User: The target is an RNA 2',3'-cyclic phosphodiesterase from Sporosarcina: MAQHYFIGITAADSASELAEKFRVKYLLKEKYKVLPHKDDLHITMRYIGEMNEKSAEMLISSLHKIASDHPCFSTSLTGLEFFGSSTGPRVVYLSVKKVNAMCNLQRQIARRTEKILDLEKDTRFVPHVTIAKKRKTADKMQLVKEEIIPIPIHINGFTLFKINPNVIPSYESIEYFPLKKS

The starting minibinder is: MDELYRRIRRALYDYFISPGQGDFDGDETLEEVIEVAREALEEEFGDAPPPDDPVLREAARRFLEKYGIRQ

Structure prediction before any mutation:
């Protein structure tokens, strides 16, 4: 069975309470097939897919080098948003403030990952934490984008995750990459 | 024809793979991928091919071949 991976930043501790609040408010459990487990909440930095063991070793070494030179930084959860139609959103997510440090880290991760694994260039980054996806029905619904008093997130590192699609929680930490403490 | 395929391929990448618009588990079915592509094209261009369009289905199949989890 092929194994699939992505690089991300866990948001389990920072986002779980807010995710549950919005899931209850908008009845997302009734409307969506997938509500990520609290331990699976994350910010995706780069989706990978399959990779062989040799490529994984090269990638892990390069990601450690990136992390050792990149300072820790802070961002925040800023609200509730969605991708897709306002009457039938495909993905409901918590918005994350797009600070320069996060963009710099994402760019370095993406460039190295793309080079080592010969992946297509990723040209768009909107940091977010998915809290519901895959609609149960085509029934129209109302979802309103909401701003909140920002909830700080301190970013100390990122993780190479393996996807285990038939297990909950589904994302297994393969390697953690601690950022440079300043 | 090449333009339609290119639009579909780009839309699927943006909606599933790019961290700016999507969230891909890799276990999506062909029909789920087709539905997303049609939604994306309708949103961007105001029109989309029917679900049985051969270019659309081939693009969705190639997307799953490249990015999907194989069981």
């Amino acid at each position: 069975m092929a194994q699939h991976y992505f690089i991300g930043i866990t948001a389990a501790d920072s986002a779980s309470e807010l995710a549950e609040k919005f899931r209850v408010k908008y009845l997302l459990k009734e409307k969506y097939k997938v509500l990520p487990h609290k331990d699976d909440l994350h910010i995706t930095m780069r989706y990978i897919g399959e990779m062989n063991e040799k490529s994984a070793e090269m990638l892990i070494s390069s990601l450690h080098k990136i992390a050792s030179d990149h300072p820790c930084f802070s961002t925040s959860l800023t609200g509730l948003e969605f991708f897709g139609s306002s009457t039938g959103p495909r993905v409901v997510y918590l918005s994350v403030k797009k600070v320069n440090a996060m963009c710099n880290l994402q760019r370095q991760i993406a460039r190295r990952t793309e080079k080592i694994l010969d992946l297509e260039k990723d040209t768009r980054f909107v940091p977010h934490v998915t809290i519901a996806k895959k609609r149960k029905t085509a029934d129209k619904m109302q979802l309103v984008k909401e701003e909140i008093i920002p909830i700080p997130i301190h970013i100390n590192g990122f993780t190479l995750f393996k996807i285990n699609p038939n297990v909950i929680p589904s994302y297994e930490s393969i390697e953690y990459f601690p950022l440079k403490k300043s | 024809m090449d333009e339609l395929y290119r639009r579909i391929r780009r839309a699927l990448y943006d909606y599933f793979i790019s961290p700016g618009q999507g969230d891909f588990d890799g276990d999506e079915t062909l029909e789920e991928v087709i539905e997303v592509a049609r939604e994306a094209l309708e949103e961007e261009f105001g029109d989309a091919p029917p679900p049985d369009d051969p270019v659309l289905r081939e693009a969705a199949r190639r997307f799953l071949e490249k990015y999907g989890i194989r069981q």

What is the site like?

Reply: Target strands carry His4, Tyr47, His128 and Thr130, with basic Arg90, Arg124, Lys133 and Lys134 and acidic Glu120 and Asp122 also at the site. The binder meets them mainly through its first helix and the following loop. All structures and affinity changes here are computed, not measured.

User: What does changing binder arginine 9 to lysine do?

Reply: It is expected to leave affinity about the same. In the first helix, Arg9 forms a salt bridge with target Glu120, which lysine only grazes, so that bridge seems dispensable. The starting design remains the current lead.

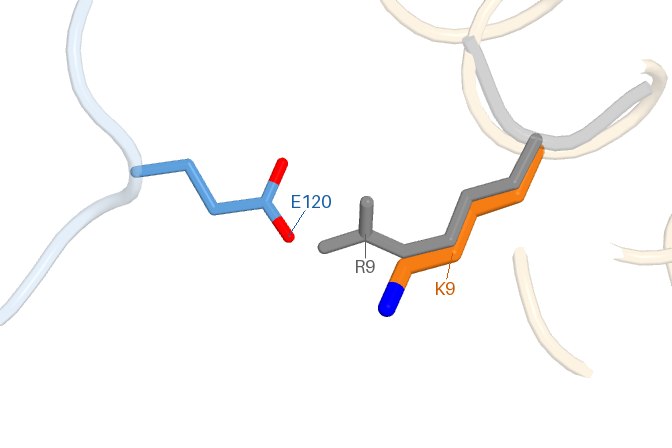
Arginine 9 to lysine near target Glu120, with the old side chain gray, the new orange and target residues blue. Throughout, dashed lines are the polar contacts of just the one model drawn; only those that persist from model to model count as bonds in the text.

User: And proline 19 to serine?

Reply: This substitution is expected to enhance affinity and gives a new lead. The loop proline rests against target Thr44, Asp122 and Phe125. Serine stays against Phe125 and hydrogen-bonds to Asp122 and the Met45 backbone. Replacing proline also frees a backbone NH, which may suit this polar spot.

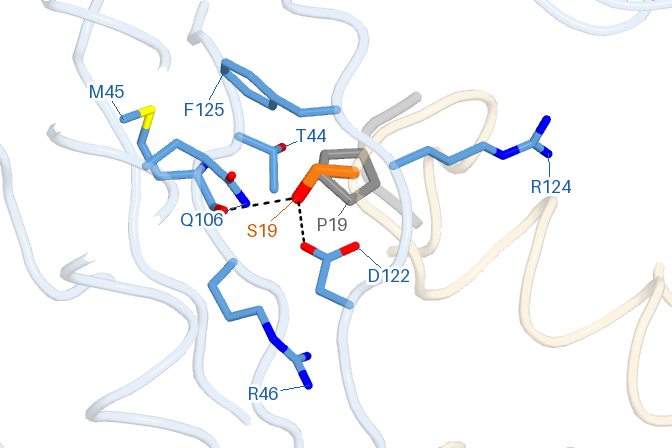
Proline 19 to serine, with target Met45, Asp122 and Phe125.

User: What about valine 36 to alanine?

Reply: Predicted affinity holds steady, and the current lead stays. Val36, in the second helix, lies against target Arg90, while alanine makes no lasting contact. That packing apparently contributes little.

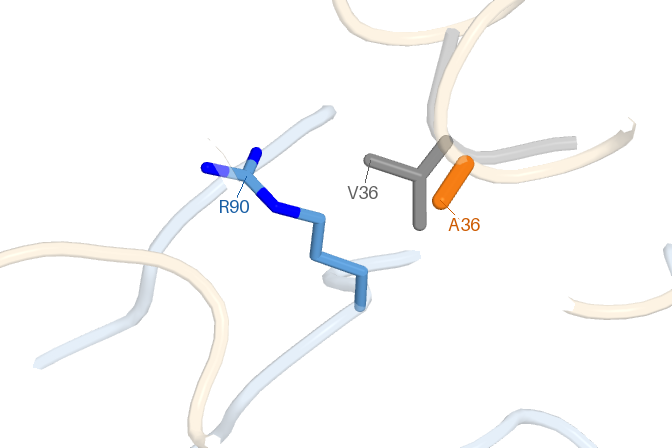
Valine 36 to alanine beside target Arg90.

User: Suppose serine 19 goes to alanine and glycine 20 to phenylalanine?

Reply: Little change in affinity is expected, so neither is kept. Ala19 loses the hydroxyl's hydrogen bonds but keeps a backbone bond to target Asp122 and adds one to Val126. Phe20 preserves glycine's backbone bond to Arg124 and leans on Arg124 and Val126. Gains may offset losses, but this round cannot separate them.

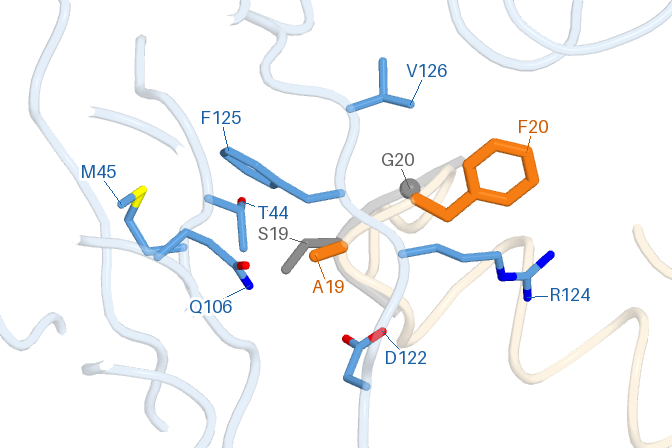
Serine 19 to alanine and glycine 20 to phenylalanine, with target Asp122, Arg124 and Val126.

User: How does glutamate 32 to isoleucine fare?

Reply: It is expected to reduce affinity sharply and is dropped. From the second helix, Glu32 pairs with target Lys33 and Lys134. With isoleucine, no reliable bound arrangement emerges, plausibly because a hydrocarbon cannot balance those charges.

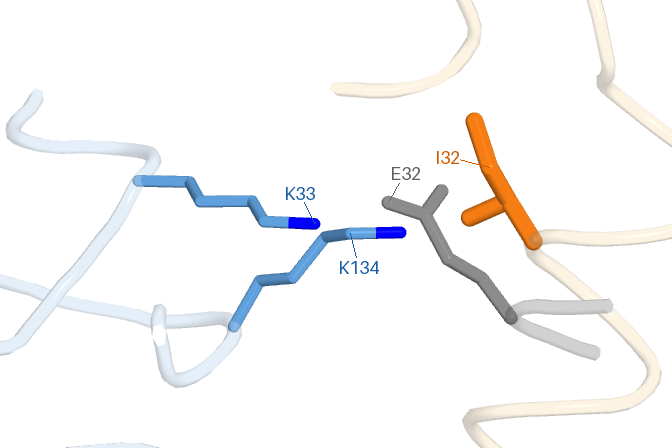
Glutamate 32 to isoleucine near target Lys33 and Lys134.

User: And glutamine 21 to lysine?

Reply: Affinity is predicted to stay level, leaving the current lead in place. Both side chains at this loop position lie against target Phe83, and lysine also reaches Val126 without evident benefit.

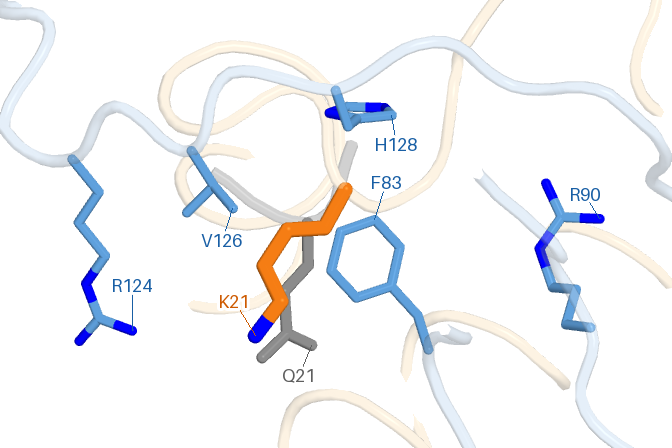
Glutamine 21 to lysine, with target Phe83 and Val126.

User: What about glutamine 21 to valine with glutamate 43 to asparagine?

Reply: The pair is expected to preserve affinity and is not carried forward. Valine still touches target Phe83, suggesting that varied side chains can supply this contact. Position 43, in the second helix, has no consistent target partner either way.

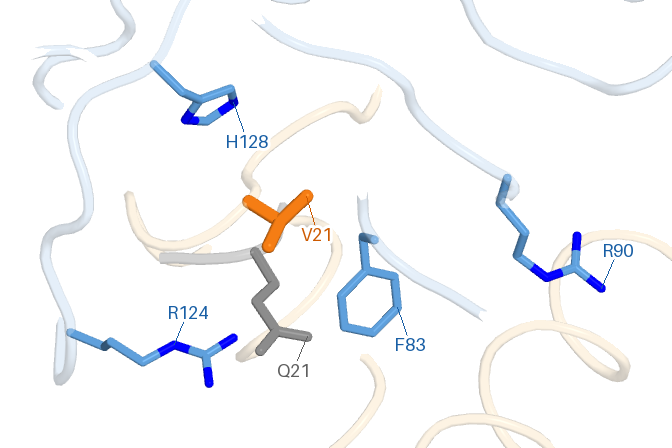
Glutamine 21 to valine, with target Phe83 and Arg90.

User: What happens with tyrosine 15 to lysine and aspartate 23 to glutamate?

Reply: Together they are expected to enhance affinity, and both enter the current lead. In the first helix, Tyr15 only brushes target Arg90 and Arg124, whereas Lys15 lies along Arg90 and bonds to it through the backbone, despite their like charges. In the loop, the longer Glu23 keeps aspartate's hydrogen bond to Thr130, reaches Val91 and forms a salt bridge with Lys133. Either substitution could be responsible.

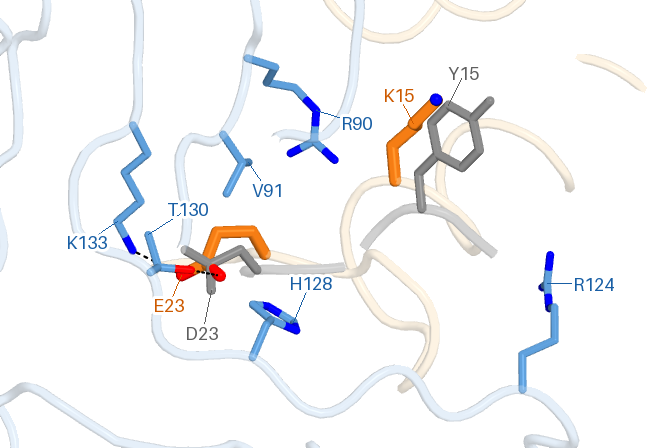
Tyrosine 15 to lysine and aspartate 23 to glutamate, with target Arg90, Thr130 and Lys133.

User: And serine 18 to tyrosine?

Reply: A large reduction in affinity is predicted, so serine stays. Ser18 hardly meets target Asp122, while tyrosine presses against it and hydrogen-bonds to Glu120. Elsewhere, binder Asp25 loses its salt bridge to target Lys134. The new contacts do not explain the decline, though the bulky ring may strain the loop.

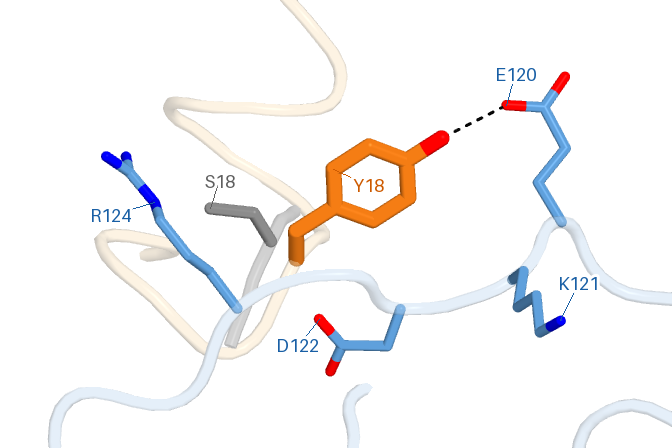
Serine 18 to tyrosine, with target Glu120 and Asp122.

User: What does isoleucine 69 to asparagine do?

Reply: It is expected to reduce affinity and is set aside. Ile69, in the binder's tail, nestles against target His4, Ile163 and Pro165. Asparagine hydrogen-bonds to His4 but leaves the other two, so a polar amide probably suits this largely nonpolar patch less well.

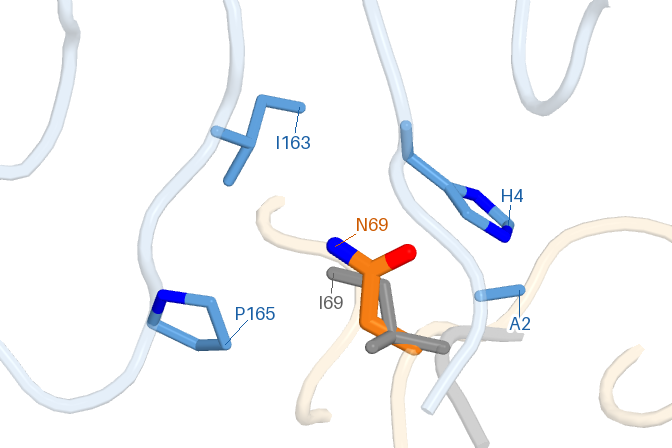
Isoleucine 69 to asparagine, with target His4, Ile163 and Pro165.

User: How about glutamate 23 to leucine?

Reply: Predicted affinity falls steeply, and glutamate is retained. Leucine touches only target Val91, giving up the Thr130 hydrogen bond and Lys133 salt bridge. The carboxylate appears to be what this position needs.

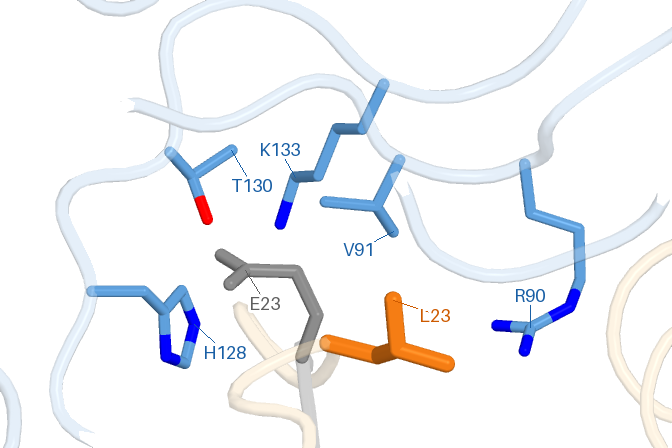
Glutamate 23 to leucine, with target Val91, Thr130 and Lys133.

User: And tyrosine 67 to arginine?

Reply: This one is expected to enhance affinity and becomes the current lead. Both residues, in the third helix, bond to target His4 through the backbone, so their own contacts offer no explanation. The gain may be indirect: binder Glu23 now bonds to target His128, binder Phe24 meets His4, and binder Asp25 meets Ile163, although some other contacts disappear.

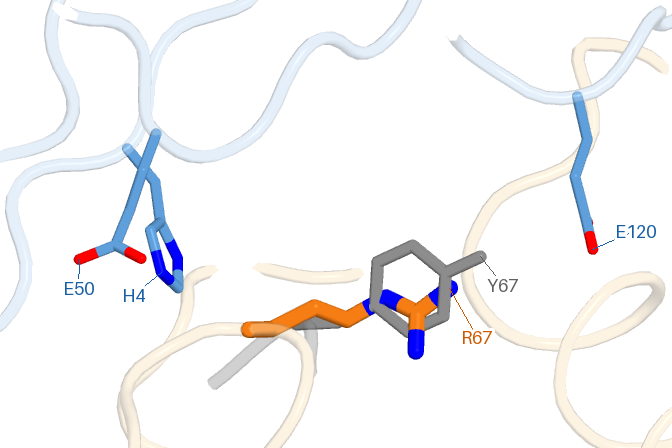
Tyrosine 67 to arginine, with target His4, Glu50 and Glu120.

User: What about arginine 9 to leucine with glutamate 28 to proline?

Reply: The expectation is greatly reduced affinity, so both are discarded. Arg9 pairs with target Glu120 and the loop's Glu28 with target Lys134, but the variant has no dependable bound pose. Lysine's tolerance at position 9 casts suspicion on Pro28, which removes a charge and constrains the backbone, yet leucine could also be at fault.

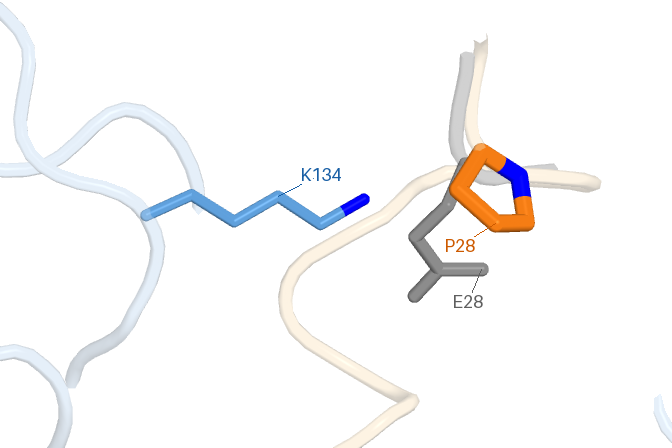
Glutamate 28 to proline near target Lys134, with the variant laid onto the earlier design's pose.

User: And glycine 20 to serine?

Reply: No appreciable shift in affinity is expected, and glycine stays. Serine keeps the backbone bond to target Arg124 and adds some packing there, while binder Ser19 loses its bond to target Met45. Position 20 seems to work chiefly through its backbone.

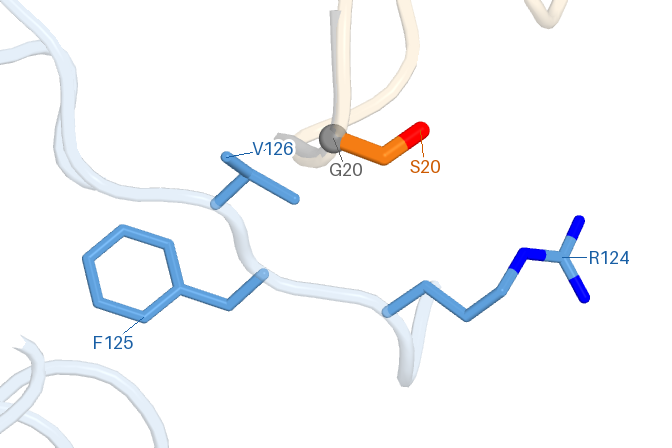
Glycine 20 to serine, with target Arg124, Phe125 and Val126.

User: What does isoleucine 69 to phenylalanine do?

Reply: It is expected to reduce affinity markedly and is not adopted. In the current lead, Ile69 touches only target His4, and phenylalanine adds Ile163 and Pro165. However, binder Phe24 leaves His4, and binder Ser19 and Arg9 lose their links to target Met45 and Glu120. The larger ring may shift the whole binder.

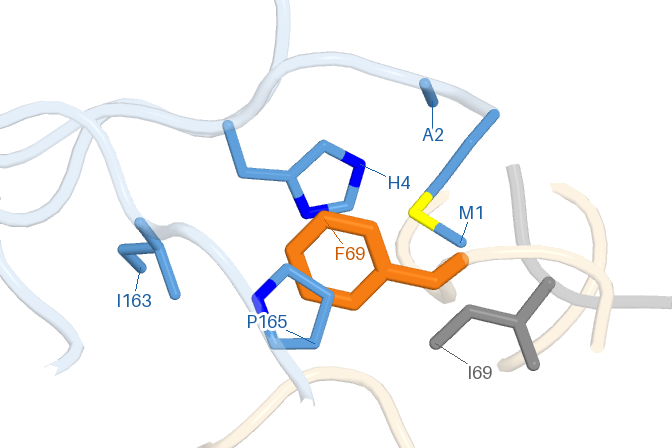
Isoleucine 69 to phenylalanine, with target His4, Ile163 and Pro165 and the old binder laid onto the new pose.

User: Which design comes out best overall?

Reply: The best combines proline 19 to serine, tyrosine 15 to lysine, aspartate 23 to glutamate and tyrosine 67 to arginine. It is expected to have much higher affinity than the start, with a confidently modelled interface.

Its sequence is: MDELYRRIRRALYDKFISSGQGEFDGDETLEEVIEVAREALEEEFGDAPPPDDPVLREAARRFLEKRGIRQ

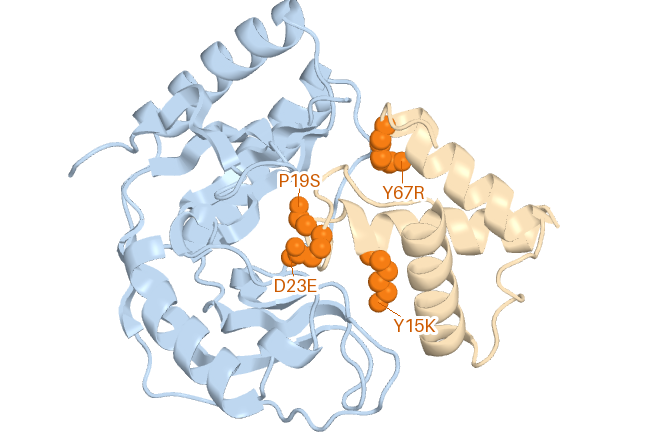
The final complex, with the target pale blue, the binder pale orange and the changed side chains as orange spheres.

User: So what does this target want from a binder?

Reply: The predictions favor a loop that hydrogen-bonds along target Asp122 to Val126, with small residues at binder positions 18 and 19. They favor acidic side chains facing the target's lysines: Glu23 at Lys133 and Thr130, Glu32 at Lys33, and probably Glu28 at Lys134. Position 69 does best with a moderately sized aliphatic side chain beside target His4. Arg67 is preferred to tyrosine, while Lys15 is supported only alongside Glu23. Positions 20, 21 and 36 appear tolerant.

The predictions argue against hydrophobic replacements at 23 and 32, proline at 19, tyrosine at 18, asparagine or phenylalanine at 69, and Leu9 combined with Pro28. Extra local contacts do not by themselves mean better predicted affinity.